# Pairing a minibinder strand with thioredoxin

An exposed tryptophan beside the active-site cysteines is the landmark of this site on thioredoxin, the target of a 69-residue minibinder. Every structure and every effect on binding here comes from computation, not experiment.

Target sequence: MSANVKIITDANFEEEVLNSGKPVLIDFWAEWCGPCRAFAPVFEEVAGNTDKITFGKMNVDENPEAPSKYGVRGIPTMILFKNGQVEAVKMGALSKSQLSAFVDSNV

Starting binder: DEEEIREEVKELVKELRRYFIISYRPSESDPNRFFLFVEYRDGRAIVFFDLTLEELLEVLREIREELEQ

Modelled complex:
Amino acid sequence: MSANVKIITDANFEEEVLNSGKPVLIDFWAEWCGPCRAFAPVFEEVAGNTDKITFGKMNVDENPEAPSKYGVRGIPTMILFKNGQVEAVKMGALSKSQLSAFVDSNV
Amino acid sequence: DEEEIREEVKELVKELRRYFIISYRPSESDPNRFFLFVEYRDGRAIVFFDLTLEELLEVLREIREELEQ
């Protein structure tokens, strides 16, 4: 896990996501998920290129509450939160250019 | 009824294989729960997990609806 990416859990979700002063993009993932593992370095690279939003990862096996609440049925899925509200949802592993474009269009 | 849902799932997966790399299987820990793997033509891949049979059908129908966009 890159130092530029926060670990989001059910325990810290309110403080780190809902009460954040910046938009938060969360990558929902699991260890058994091949596409998630292939996407991780892309997510970390893009996270290193900007400080305008917070990048976080949330393991769905260890943290069942937020995935259930926000309807995450497939992974990887990214949810962008702004001011405690869901702003955008992107399902599936993205390329670097796709992820960069998504981030740029929402900052 | 469950058997009708299973038949519809099979037919829908058969239809969707024309457009996606797509497969499903029961979970090893709970045979009443399913994984569904989908790879879109642009290379984007996603694994749906912990689906009931009814949820599996629902997700498949949603994927088919995406073809109409």

The binder lays its third strand along the target's loops. Binder A45, V47 and F49 make backbone hydrogen bonds with target A93, I75 and R73, respectively. Binder F35, V47 and F49 gather around the tryptophan, W32, while E58 and E62 on the binder's second helix form salt bridges with target R73.

All mutations are in the binder. Each candidate is built from, and compared with, the working design, meaning the best one so far.

## The third strand and its neighbors

The R44→I + A45→L + I46→L + V59→Y variant should bind far less tightly than the starting design. Originally, binder R44 hydrogen-bonds to the backbone of target M91, A45 rests on target P35, and I46 lies among target G74, I75, M91 and G92. The candidate has no reliable placement, so its contacts cannot identify a culprit.

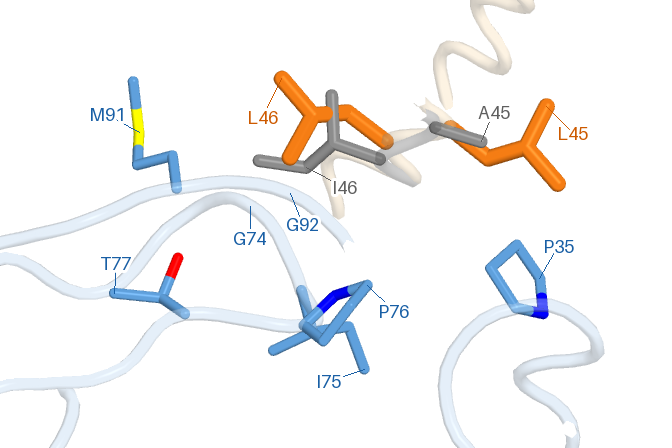
I46→L and A45→L near target P35, I75 and M91, with old side chains gray, new ones orange and target residues blue. Dashes in these pictures mark polar contacts in a single prediction; the discussion ignores those that don't recur across predictions.

The predicted outcome of A45→G + V47→A + F48→V + L51→E is a large loss of binding. No trustworthy complex emerges. The strand mutations all shrink side chains that cover target W32, P35, R73 or G74, so lost packing is a plausible cause.

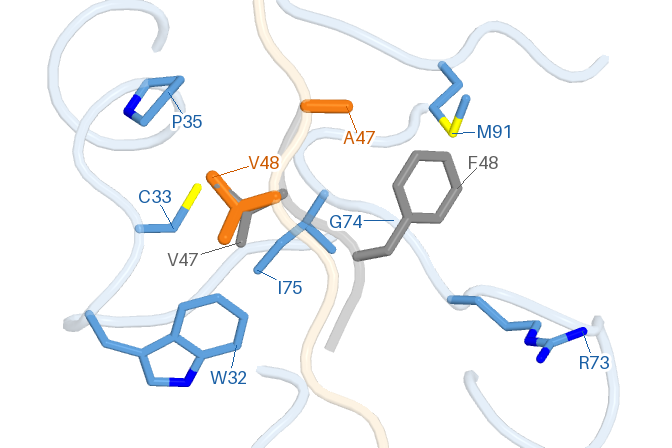
F48→V and V47→A beside target W32, P35, R73 and G74.

The R44→Y + F48→I + L51→I + E62→S variant is modelled as a much weaker binder. It gives up both the ring of binder F48 and the charge of E62, each a partner of target R73. That may matter, but the new arrangement is too uncertain to interpret.

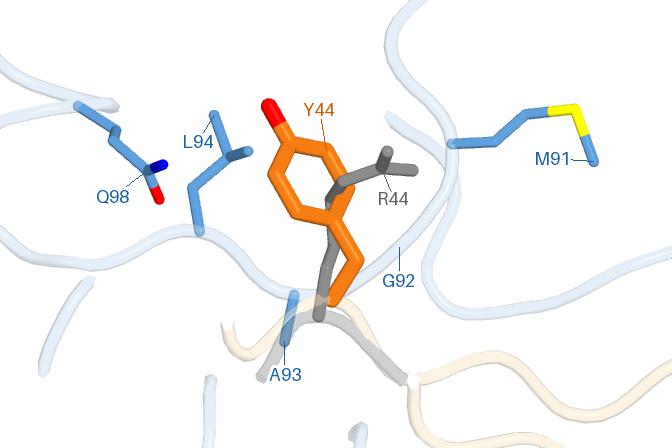
R44→Y near target M91, G92, L94 and Q98.

Let's talk about A45→N + F48→D + L51→Q. It is predicted to hurt binding badly, and the binder finds no dependable position. Polar groups replace nonpolar ones, including the alanine against target P35, and they may be costly to remove from water.

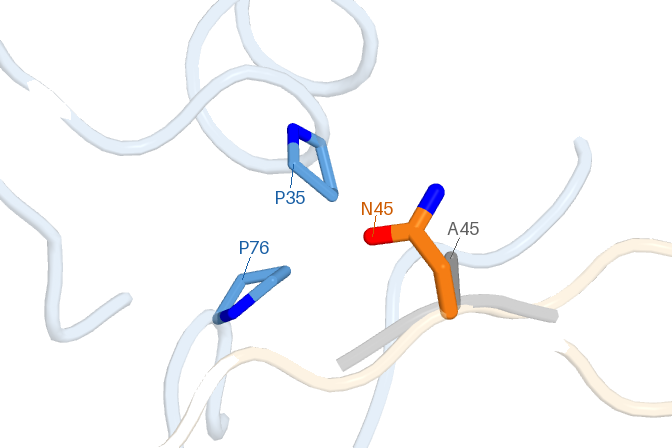
A45→N near target P35 and P76, with the variant laid onto the earlier design's pose.

The L53→A variant should bind about as well as the working design. Neither side chain at this second-helix position keeps contact with the target, which fits the result. The leucine stays.

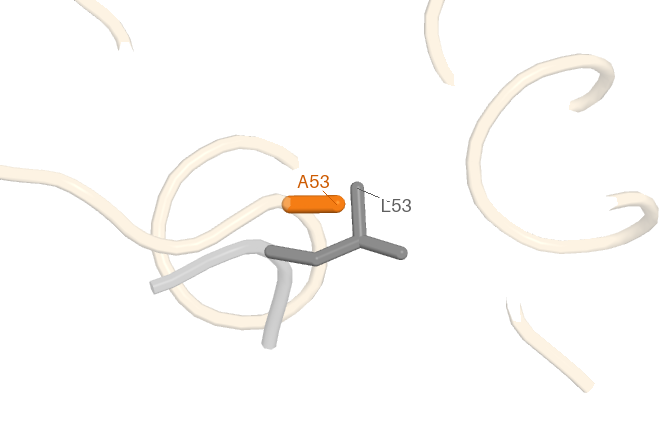
L53→A, with no target residue close enough to draw.

The computed outcome of V47→F is a loss of binding. Like valine, the phenylalanine touches target W32 and P35 and keeps the backbone bond to target I75. The contacts alone don't explain the drop, though a bulky ring may fit poorly where the backbones must stay close.

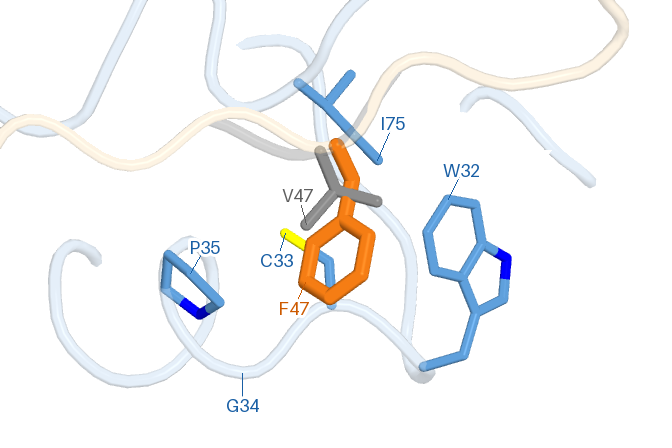
V47→F beside target W32, C33, P35 and I75.

The V38→L variant is essentially no different from the working design in predicted binding. This second-strand position has no lasting target contact before or after, and the mutation is not kept.

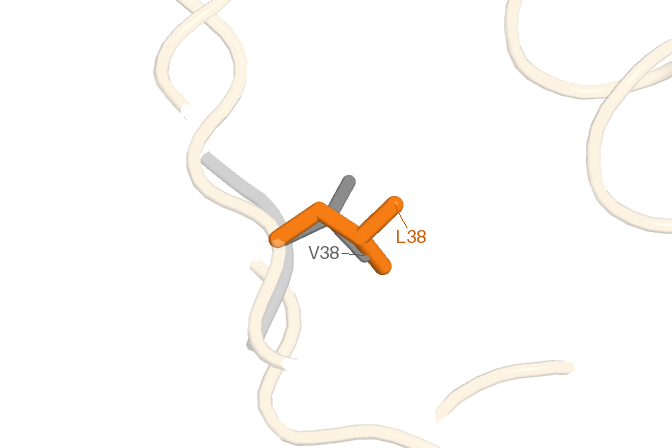
V38→L, with no target residue near enough to show.

Next is A45→P + V47→I + F48→Y + E58→R, which is expected to hurt binding. The backbone bonds survive, binder P45 adds packing against target A93, and I47 reaches target C33. Around target R73, however, the salt bridges from binder positions 58 and 62 vanish. Binder E55 forms a new one, but binder R33 brings a like charge close. Poorer electrostatics could contribute, though no mutation is isolated.

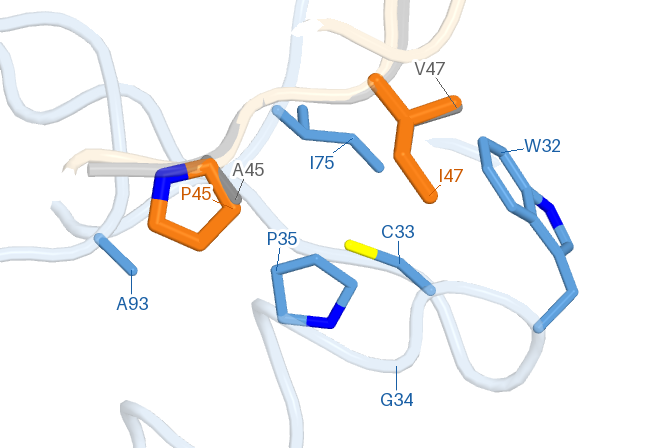
V47→I and A45→P near target W32, C33, P35 and A93.

The R44→I + I46→L + F48→Y + E55→I variant should bind more tightly, and it becomes the working design. Binder I44 touches target G92 but lacks arginine's hydrogen bond. L46 keeps target G74 and M91 while releasing I75 and G92, Y48 covers target R73 and G74 as phenylalanine does, and I55 just grazes R73. Binder E58 also loses its salt bridge.

These contacts offer no obvious reason for the gain. Notice that R44→I and I46→L also appear in the first candidate: a poor combination does not condemn each of its members.

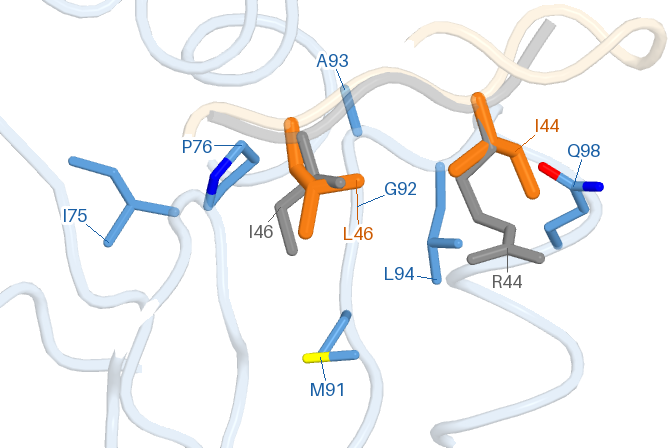
I46→L and R44→I near target M91, G92, L94 and Q98.

## Around the target's tryptophan

The predicted outcome of F35→I is a large loss of binding. Binder F35 reaches from the second strand to target W32, whereas isoleucine holds no target contact. Target M91 also switches partners, from binder L46 to Y48. The likely lesson is that a short, branched side chain cannot reach the tryptophan from here.

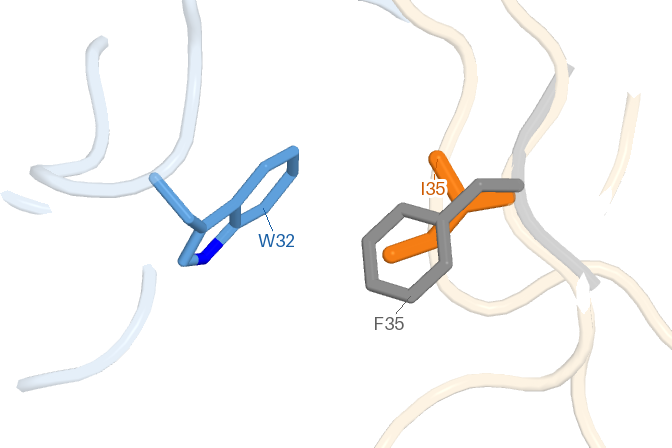
F35→I beside target W32.

The F49→Y variant is modelled as a stronger binder and is carried forward. In the loop just after the third strand, tyrosine keeps the packing against target W32, V60, R73 and I75 and the backbone bond to R73, although G74 drops away in this model. Its hydroxyl may suit a partly exposed pocket edge, but no new hydrogen bond accounts for the gain.

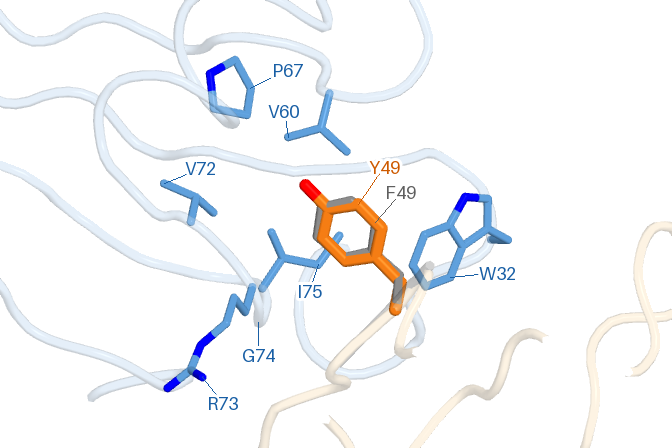
F49→Y among target W32, V60, P67, R73 and I75.

## The sheet near target M91 and P35

Let's talk about L46→I. This reversal is predicted to hurt binding. Isoleucine keeps target G74 and M91 and adds G92, while binder Y48 also comes against M91, so touching more residues is no guarantee of improvement. The comparison isolates a preference for leucine, perhaps because branching farther from the backbone fits this surface better.

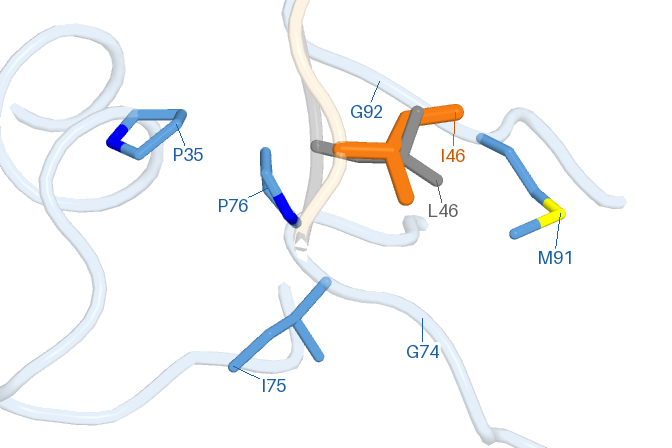
L46→I near target G74, M91 and G92.

The F37→Y + V38→L + D50→N variant should bind more tightly, and all three mutations join the working design. On the second strand, binder Y37 rests against target P35 just as F37 does. Binder positions 38 and 50 stay off the target, and L46 loses its contact with target G74. The contacts leave the gain unexplained. V38→L is neutral alone in the starting design, which hints at the other two without settling the credit.

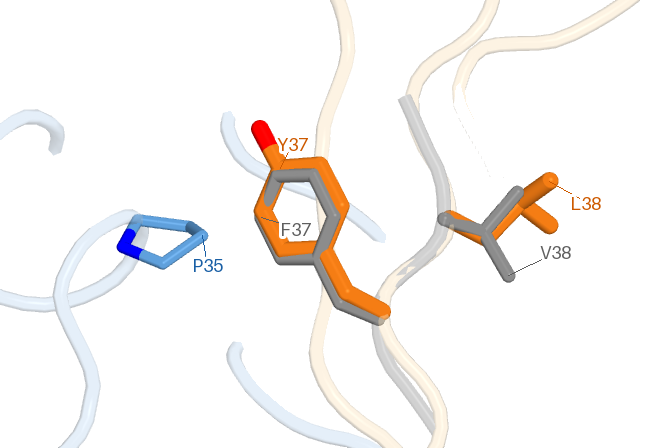
F37→Y and V38→L, shown with target P35.

The expected outcome of E8→R + Y24→I + L46→I + E68→R is a loss of binding. Only position 46 engages the target, where isoleucine adds target G74 and G92, and binder Y48 again meets target M91. This echoes the lone L46→I reversal, although the remote mutations may contribute too.

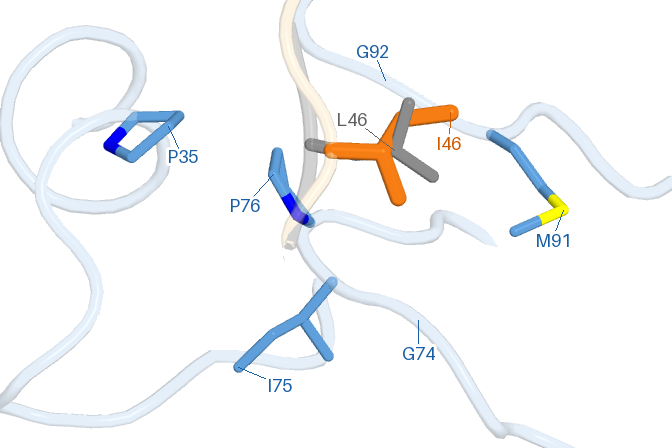
L46→I beside target G74, I75, M91 and G92.

## The strand ends and the loop facing target R73

The F35→M + I44→L + Y49→L + L51→M variant is predicted to be a far weaker binder. In the working design, binder I44 now reaches target G92, L94 and Q98, and Y49 again touches target G74. L44 trades L94 and Q98 for target A93, while L49 keeps its backbone bond but stops packing against target V60, R73 and G74. Binder M35 still reaches target W32, M51 sits clear of the target, and Y48 shifts from target G74 to M91. The missing ring at 49 is a reasonable suspect among several.

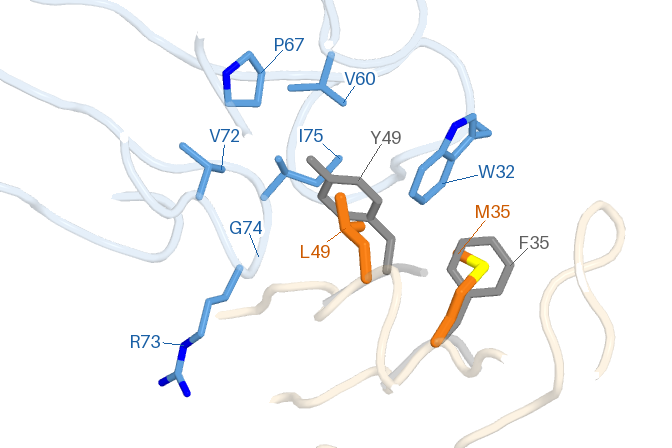
Y49→L and F35→M near target W32, V60, R73 and I75.

Now take D42→S + V47→Q + Y48→E. It is computed to hurt binding severely, and the binder docks differently. Binder Q47 still touches target W32 but loses target P35 and the backbone bond to I75. E48 exchanges ring packing for a salt bridge with target R73, and S42 loses a glancing contact with target Q98. The new charge pair apparently cannot make up for the disrupted strand.

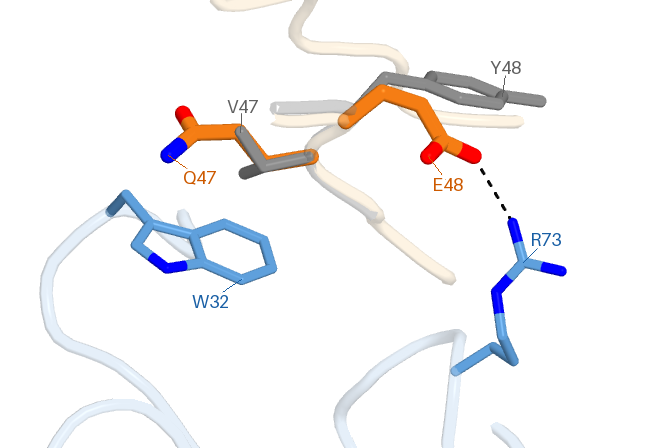
V47→Q and Y48→E near target W32 and R73, with the old binder laid onto the new pose.

The I44→V + Y49→V + E62→A variant should bind far less tightly. It shortens the side chain facing target L94, removes the ring between target W32 and V60, and deletes the carboxylate paired with target R73. With no credible bound structure, these possible costs cannot be separated.

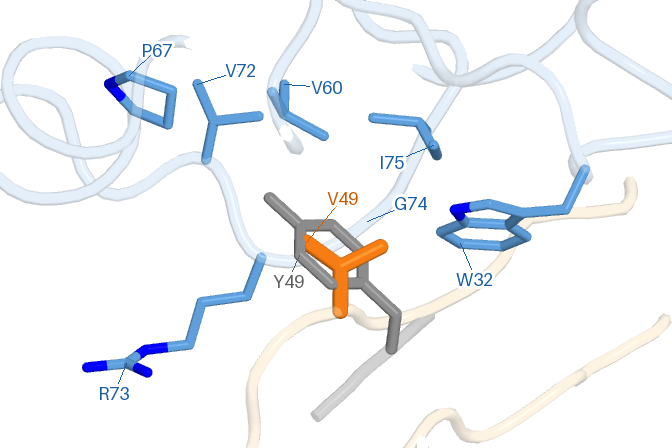
Y49→V among target W32, V60, R73 and I75.

The modelled outcome of L51→R is a large loss of binding. The loop leucine only brushes target R73, while arginine lies against it and hydrogen-bonds to the backbone of target V72. Bringing positive charges together may cost more than that bond returns, or leucine may help hold the binder's loop in shape.

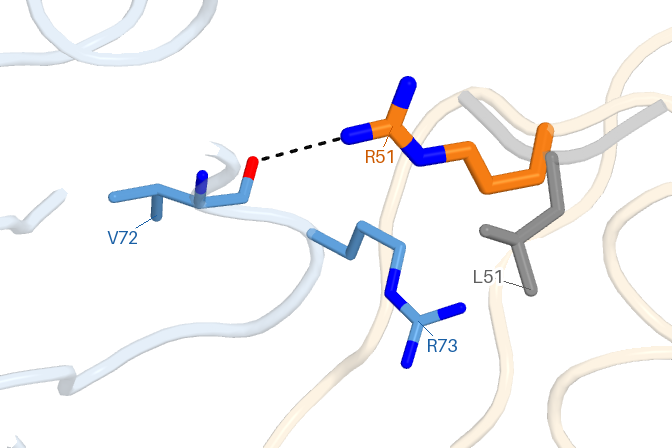
L51→R beside target V72 and R73.

## The whole interface

The best design carries R44→I + I46→L + F48→Y + E55→I, then F49→Y, then F37→Y + V38→L + D50→N. It is predicted to bind far better than the start, and its interface is modelled with confidence.

Final binder: DEEEIREEVKELVKELRRYFIISYRPSESDPNRFFLYLEYRDGIALVYYNLTLEILLEVLREIREELEQ

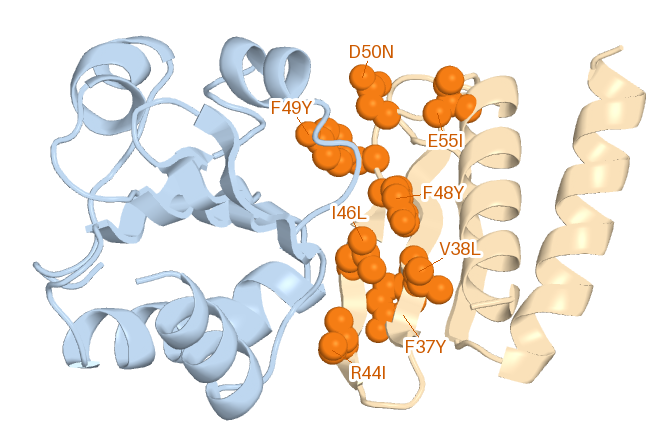
The final complex, with the target pale blue, the binder pale orange and side chains that differ from the start as orange spheres.

The predictions favor a strand whose backbone pairs with target A93, I75 and R73 through binder positions 45, 47 and 49. Its preferred side chains are nonpolar and closely sized: alanine at 45 against target P35, leucine rather than isoleucine at 46 against target M91, and valine rather than phenylalanine at 47 between target W32 and P35. Isoleucine at 44 covers target G92, L94 and Q98, though the evidence at 44 and 45 comes only from combined mutations.

Aromatic rings surround that strand. Single mutations support phenylalanine at binder position 35 against target W32, and tyrosine at 49 among target W32, V60 and I75. The best design also places binder Y37 on target P35 and meets target R73 with the ring of Y48 and the negative charge of E62, none of them tested alone.

The predictions argue against trading the rings at binder positions 35 and 49 for aliphatic side chains, putting strongly polar groups in the middle of the pairing strand, or bringing positive charge close to target R73.